Editing a nanobody against a Rieske domain-containing protein

This site on a Rieske domain-containing protein posed a mixed chemical problem. Its loops carried acidic side chains, which are costly to strip of water, and glycines, which offer little but backbone. Beside them lay strands bearing hydrophobic residues, and the binder, a nanobody, had to meet both kinds of surface.

The target sequence was: MTDWIRVCATSDLLPGEFQVAFDGDTAIAVFNIDGSLYAVEDICTHDGGELAGGPIEGFEVECPRHGAKFDLRTGEALCAPAYVPIAKFPVKIENDQVWTRDDR

The starting nanobody was: AVQLQASGGGFVQPGGSLRLSCAASGFIDSIYRMGWFRQAPGKEREFVSAISVTTGRTYYADSVKGRFTISRDNSKNTVYLQMNSLRAEDTATYYCAAWAIDYGGVPRGINYWGQGTQVTVSS

The two are predicted to dock like this:
Amino acid sequence: MTDWIRVCATSDLLPGEFQVAFDGDTAIAVFNIDGSLYAVEDICTHDGGELAGGPIEGFEVECPRHGAKFDLRTGEALCAPAYVPIAKFPVKIENDQVWTRDDR
Amino acid sequence: AVQLQASGGGFVQPGGSLRLSCAASGFIDSIYRMGWFRQAPGKEREFVSAISVTTGRTYYADSVKGRFTISRDNSKNTVYLQMNSLRAEDTATYYCAAWAIDYGGVPRGINYWGQGTQVTVSS
């Protein structure tokens, strides 16, 4: 079990924003959707590239290269060309800081 | 295949500065992120900094934030790590890393590693 890593202050992660932190080799993107936080691996399962930074609509993030969409609540791939879910990670707020970890 | 060549390490006093370089060559069109990891003797390799090739977004470990700056020269496919206000605990071998798109079916994290360059901070 890995230790929690700090992502950012809560004031640095406003609704509609994301932040990326690295737990060892794992890039974790934490999204604020309407005040709720969701942490997923920052990887598109279609091509292995970055996922965070693509368009966000509701709870869906779209890969900027080929348009694969993923549900931030569940990690599920929602359309072609991705068919494999992205990993979800735990996220919490303690002492006005956002924490996550690769709990796999 | 991609080759990464790291350089710029050396000996420096506490409070000093160094600038590391990592030049990428070979099949570089697949690279979407480049960055730096470091490993001190007896410790696990740890993340230091990264920059997205496509967006320019930068990332830093908490331990180096405010002291280190990563940048990229697009025309040379080279990333730089400017290390200011160096401390003894920054002493390590620094490794350049590249994340690349892999069309082999299963997405991967870091695909390529350079040879290390030694940074020693000591009075």
């Amino acid at each position: 079990m890995t230790d929690w890593i700090r992502v950012c202050a809560t004031s640095d992660l406003l609704p509609g924003e994301f932040q990326v932190a690295f737990d060892g080799d794992t890039a974790i993107a934490v999204f604020n959707i309407d005040g709720s936080l969701y942490a997923v691996e920052d990887i598109c399962t279609h091509d292995g590239g970055e996922l965070a930074g693509g368009p966000i609509e509701g709870f869906e993030v779209e890969c900027p290269r080929h348009g694969a969409k993923f549900d931030l609540r569940t990690g599920e791939a929602l359309c072609a060309p991705a068919y494999v879910p992205i990993a979800k990670f735990p996220v919490k707020i303690e002492n006005d800081q956002v924490w996550t970890r690769d709990d796999r | 295949a991609v080759q990464l060549q790291a350089s710029g390490g050396g000996f420096v006093q506490p409070g000093g500065s160094l600038r590391l370089s990592c030049a990428a060559s070979g099949f570089i069109d697949s690279i979407y992120r480049m960055g730096w990891f470091r490993q001190a003797p007896g410790k696990e390799r740890e993340f230091v900094s990264a920059i997205s090739v496509t967006t320019g977004r930068t990332y830093y470990a908490d331990s180096v934030k405010g002291r280190f700056t990563i940048s990229r020269d697009n025309s040379k496919n080279t990333v730089y790590l400017q290390m200011n206000s160096l401390r003894a605990e920054d002493t390590a071998t620094y490794y350049c890393a590249a994340w690349a798109i892999d069309y082999g079916g299963v997405p991967r994290g870091i695909n390529y590693w350079g040879q290390g360059t030694q940074v020693t901070v000591s009075s």

All structures and binding changes described here were computed predictions, not observations. Residues are numbered sequentially along each chain, not by an antibody scheme, and every edit was made in the binder.

The first candidate carried R33→L in CDR1 and was predicted to bind worse than the start. The arginine had rested against target F22 and formed salt bridges with target D42 and E50. Leucine has no charge to pair with these acids, a likely cause, though the complex could not be modelled reliably.

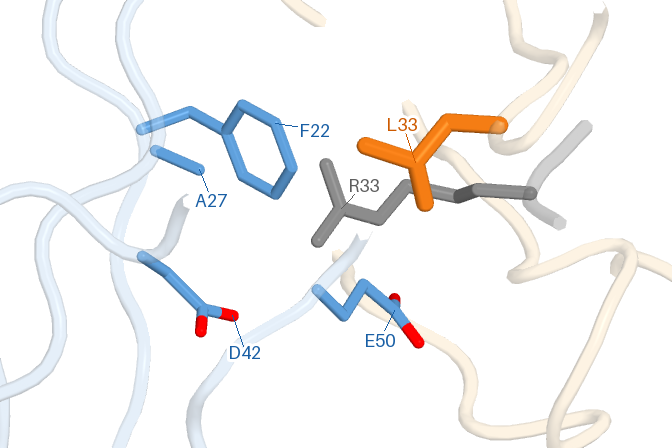
R33→L is shown with the old side chain in gray, the new one in orange, and target F22, A27, D42 and E50 in blue. These views use one predicted model apiece and draw its polar contacts as dashes; the text follows the consensus of the predictions, so the two can differ.

Together, R33→Q, Y59→L and W99→L made predicted binding far worse. All three original residues had touched target F22, and binder Y59 in CDR2 had also met target V20. A charge and two aromatic side chains vanished at once, and with no dependable structure, no single edit could be blamed.

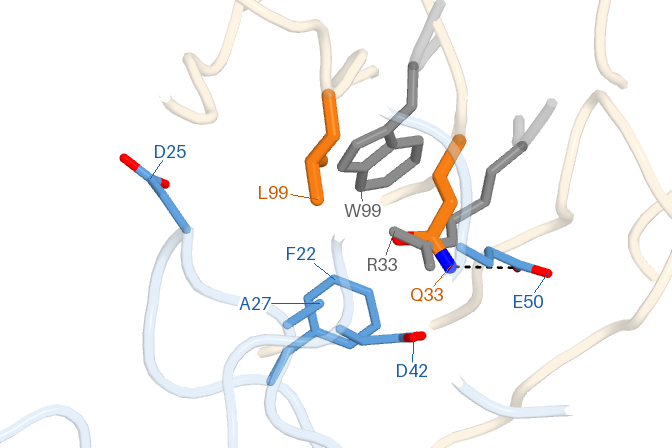
R33→Q and W99→L are shown near target F22, D25, D42 and E50.

Introducing R57→S in CDR2 left expected binding about the same. Arginine had lain against target F18 and hydrogen-bonded to target Q19, whereas serine found no lasting partner. Those contacts seemed dispensable, although a new one between binder A50 and target F22 may have compensated.

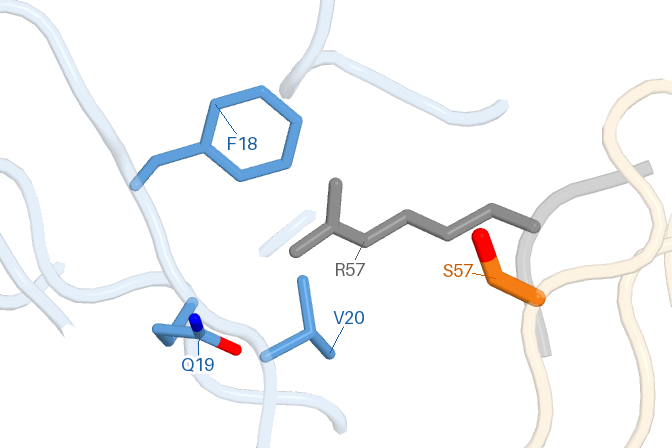
R57→S is shown beside target F18, Q19 and V20.

Given R33→V, the binder was predicted to bind far worse. Its placement was uncertain, but a short, neutral valine could not have replaced the salt bridges to target D42 and E50.

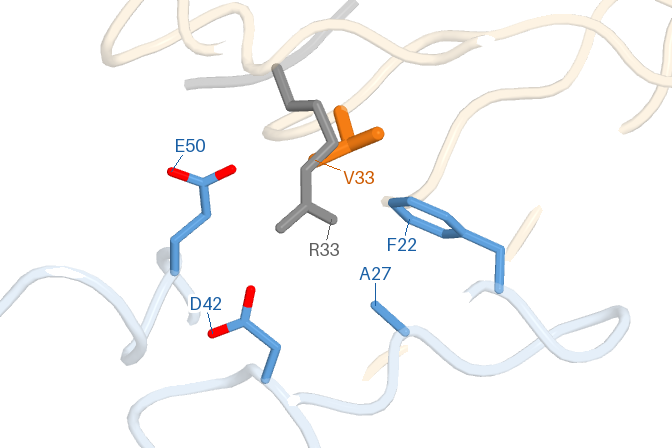
R33→V is shown with target F22, D42 and E50.

The CDR3 edit I101→T made little difference to modelled binding. Isoleucine had packed against target D47, while the smaller threonine only grazed target D47 and G48. A new hydrogen bond from binder W99 to the backbone of target D25 perhaps offset that loss.

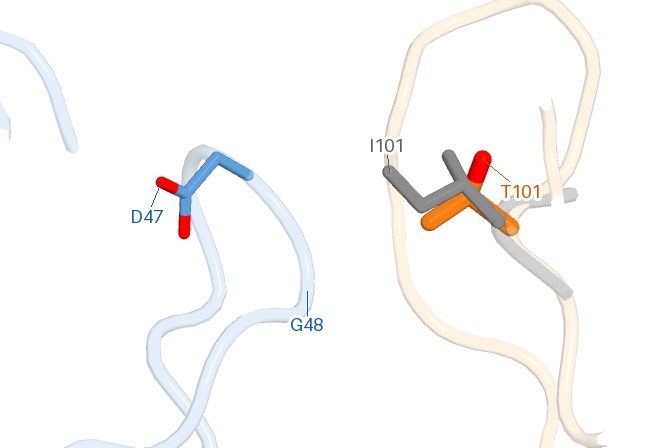
I101→T is shown near target D47 and G48, with the old binder laid onto the new pose.

Introducing R57→E left predicted binding essentially intact. Like serine, glutamate gave up the contacts with target F18 and Q19. Tolerance of even a reversed charge suggested that this position contributed little. The starting sequence remained the best design so far.

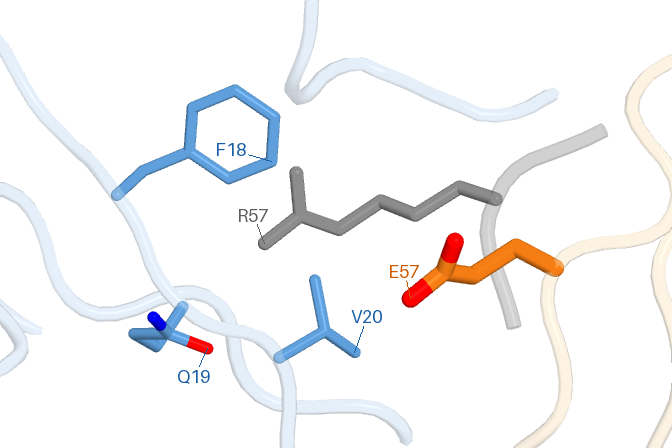
R57→E is shown beside target F18, Q19 and V20.

With T54→N in CDR2 and P107→S and N111→I in CDR3, the binder was expected to bind better. I111 packed against target D25, where asparagine had made no steady contact. S107 kept proline's contact with target T45 but not G48, and N54 lacked threonine's hydrogen bond to target E50. The added packing may have outweighed these losses, but no edit was tested alone. All three were carried forward in the new best design so far.

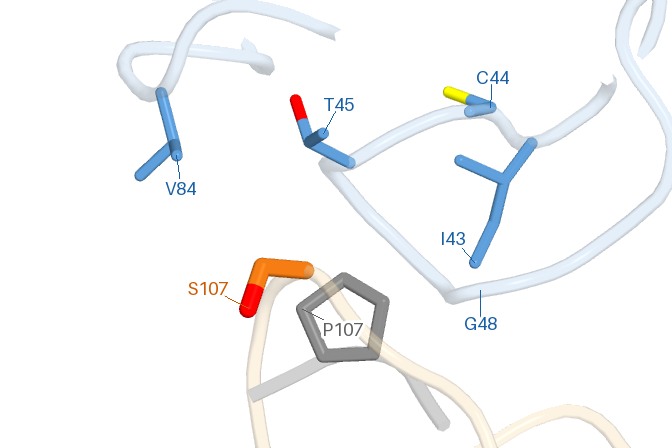
P107→S is shown near target I43, C44, T45 and G48.

On this background, R33→L made predicted binding worse. Leucine still touched target F22, but the salt bridges to target D42 and E50 were gone. Hydrophobic contact alone apparently could not do arginine's job.

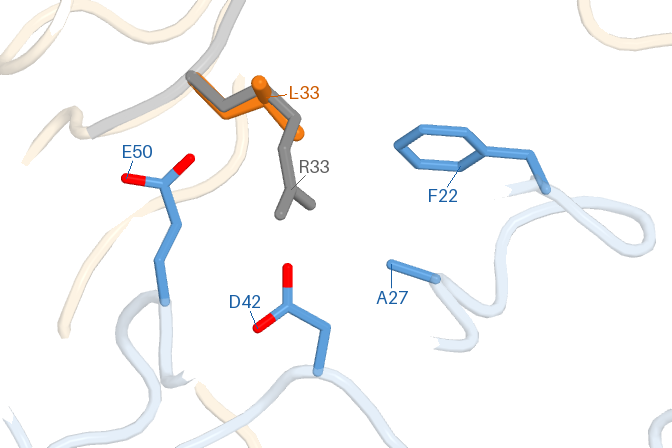
R33→L is shown with target F22, D42 and E50.

Introducing R33→Y lowered computed binding. Tyrosine packed against target F22 and E50 and hydrogen-bonded to target D42, but a neutral hydroxyl was probably a poor substitute for a positive charge between two acids. Binder D102 also lost its backbone hydrogen bond with target D47.

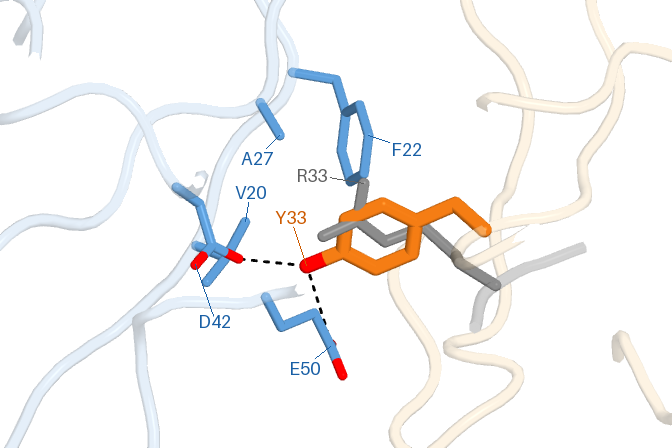
R33→Y is shown with target V20, F22, D42 and E50.

Given W99→Y in CDR3, the binder was predicted to bind better. Tryptophan had leaned on target F22, whereas tyrosine hydrogen-bonded to the backbone of target D25. With binder R33, F47 and Y59 already covering target F22, a smaller ring with a polar tip may have been more useful here. The edit joined the best design so far.

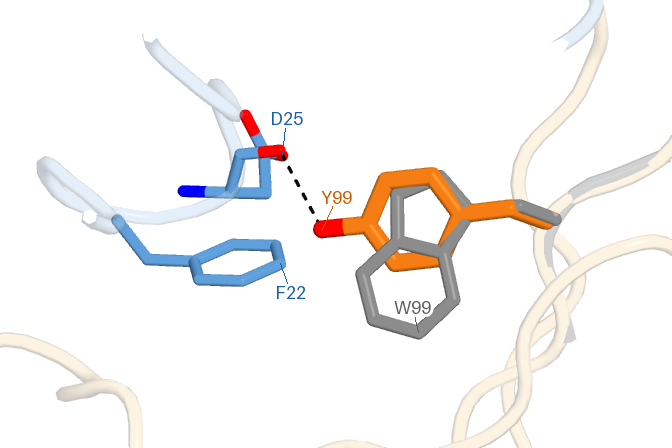
W99→Y is shown with target F22 and D25.

With Y99 in place, R33→Y made modelled binding worse. The new ring touched target F22, A27 and E50 and hydrogen-bonded to target D42, but the salt bridges disappeared. The binder also shifted, separating its Y32 from target G48 and its framework residue F37 from target D25. Extra packing did not seem to repay the lost charge.

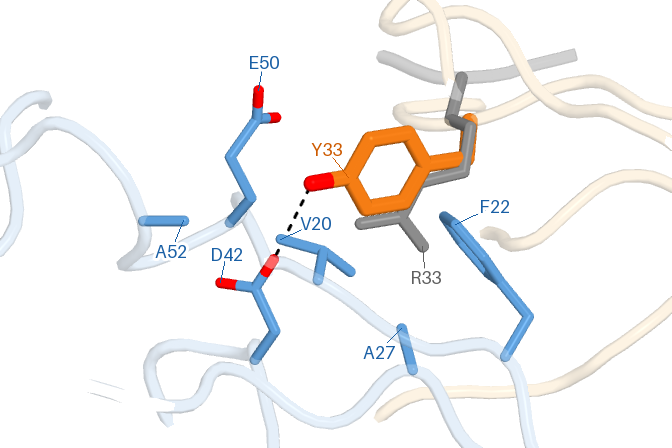
R33→Y is shown with target F22, A27, D42 and E50.

Introducing Y32→F in CDR1 left predicted binding about the same, and the edit was not kept. Phenylalanine lost the hydrogen bond to the backbone of target G48 but still lay across target G48, G49 and E50. Glycines leave flat backbone open to a ring, and that packing appeared to matter more than the hydroxyl.

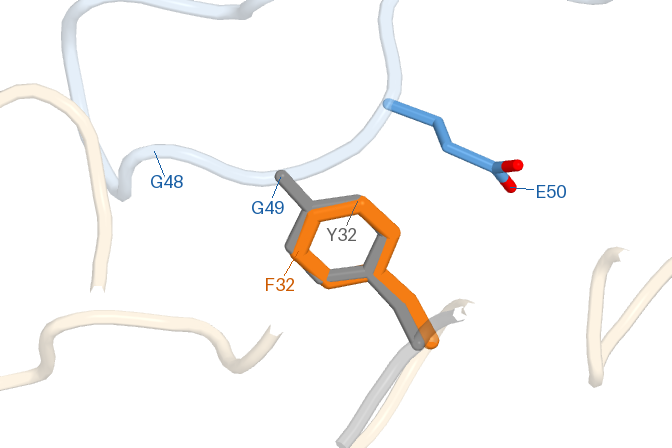
Y32→F is shown against target G48, G49 and E50.

With Y32→G, the binder was expected to bind worse. The ring's packing vanished and the binder moved, with its G32 forming a backbone hydrogen bond to target G48. New hydrogen bonds from binder D29 and I31 to target R65 appeared, while that between binder D102 and target D47 broke. Comparison with phenylalanine pointed to the ring as the important loss.

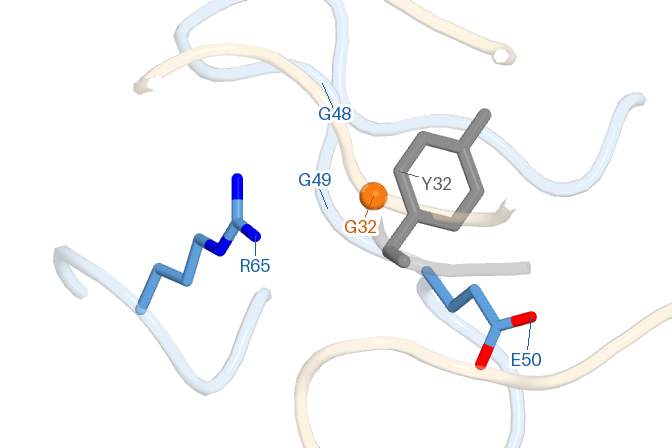
Y32→G is shown with target G48, G49, E50 and R65.

The CDR3 edit V106→T made no clear difference to predicted binding and was set aside. Valine had only brushed target T45, H46 and D47, and the similarly shaped threonine brushed the first two, so there was probably little to gain or lose.

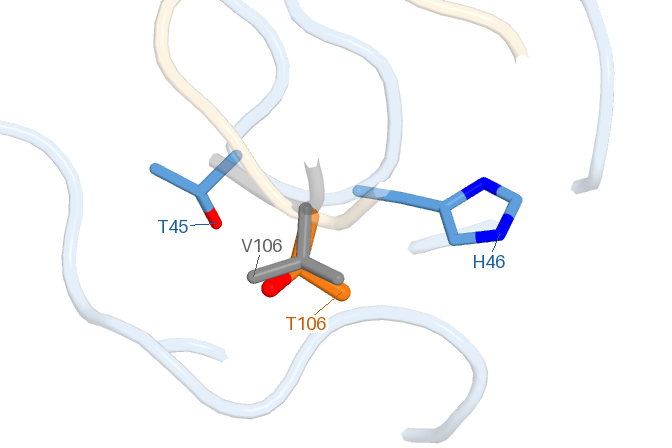
V106→T is shown near target T45 and H46.

Introducing Y32→F, Y99→R and R108→H together lowered predicted binding sharply. R99 lost tyrosine's hydrogen bond to target D25. H108 in CDR3 lost arginine's salt bridge to target E41, although it also removed a positive charge from beside target R104. Because Y32→F alone had been tolerated, suspicion fell on the other two edits, whose effects could not be separated.

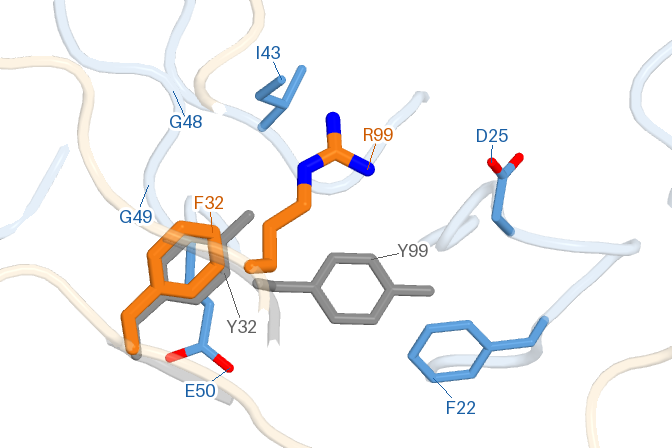
Y32→F and Y99→R are shown with target D25, I43, G48, G49 and E50.

Given Y32→R, the binder was predicted to bind worse. Of tyrosine's contacts, arginine kept only the one with target G49, and it brought its charge close to target R65. Lost ring packing and local repulsion were both plausible causes: even an acidic site does not welcome a positive charge everywhere.

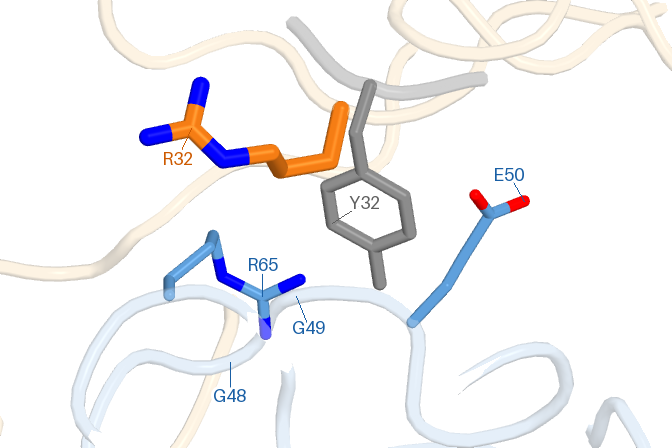
Y32→R is shown with target G48, G49, E50 and R65.

The CDR3 edit A100→L made computed binding worse. Both alanine and leucine scarcely reached target G48, and binder Y103 gained a contact with target D47, so the contacts did not explain the decline.

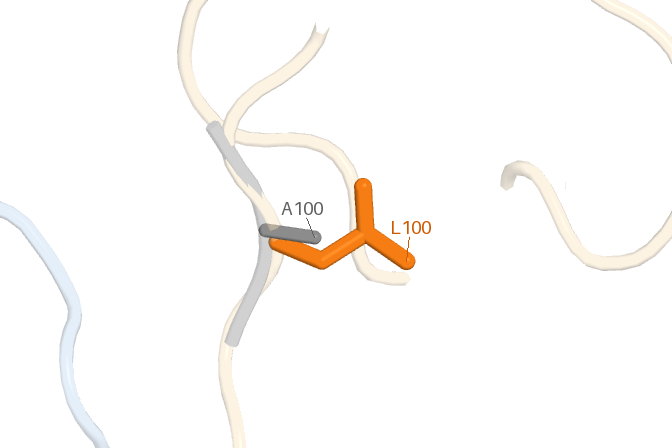
A100→L is shown with no target residue close enough to be drawn.

Introducing I101→Y raised predicted binding. Where isoleucine had met target D47, tyrosine packed against target G49 and R65, and binder N54 gained a hydrogen bond to target E50. An aromatic ring can lie against both glycine backbone and an arginine side chain, which may explain why tyrosine helped where threonine had not. This candidate became the best design so far.

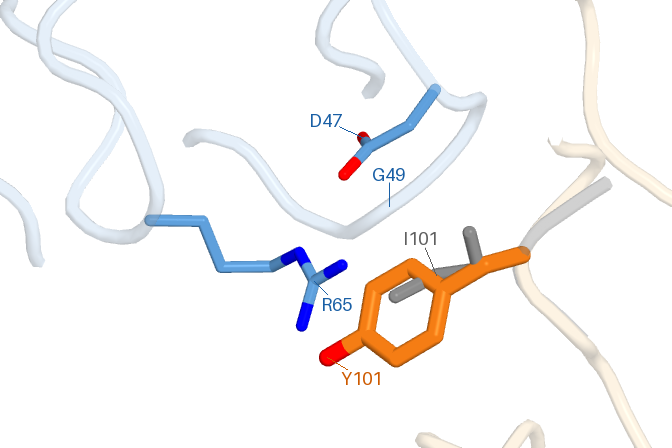
I101→Y is shown with target D47, G49 and R65.

Given R33→Y on this background, the binder was predicted to bind far worse. Tyrosine touched only target V20, giving up arginine's contacts with target F22, D42 and E50. The binder shifted, pulling its Y32 off target G48 and its F37 off target D25, which suggested that arginine also helped to position the surrounding interface.

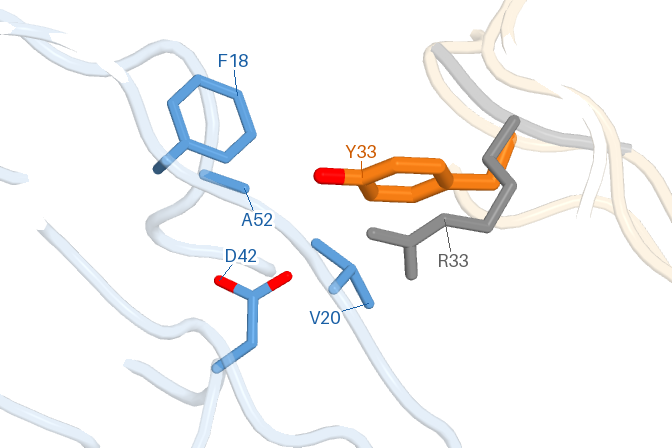
R33→Y is shown near target F18, V20, D42 and A52, with the old binder laid onto the new pose.

The best design overall combined T54→N, W99→Y, I101→Y, P107→S and N111→I. It was predicted to bind far better than the start, and its interface was modelled with confidence.

Its sequence was: AVQLQASGGGFVQPGGSLRLSCAASGFIDSIYRMGWFRQAPGKEREFVSAISVNTGRTYYADSVKGRFTISRDNSKNTVYLQMNSLRAEDTATYYCAAYAYDYGGVSRGIIYWGQGTQVTVSS

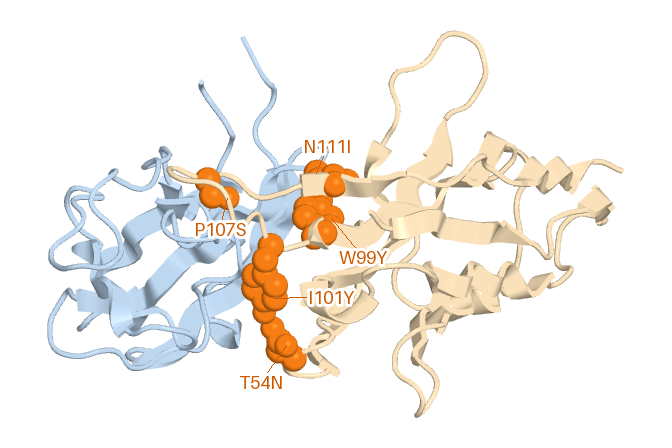
The whole final complex is shown with the target in pale blue, the binder in pale orange, and the side chains that differ from the start as orange spheres.

For this target, the predictions most consistently favored arginine at binder position 33, pairing with target D42 and E50 while joining binder F47 and Y59 around target F22. They favored an aromatic ring at binder position 32 over target G48 to E50, a tyrosine at 99 reaching the backbone of target D25, and another at 101 against target G49 and R65. Binder N54, S107 and I111 were favored as a set, and the salt bridge from binder R108 to target E41 may be worth keeping, though it was never tested alone. Binder positions 57 and 106 tolerated the edits tried. The predictions argued against a neutral residue at 33, loss of the ring at 32, whether to glycine or to an arginine beside target R65, and a bulky leucine in place of alanine at 100.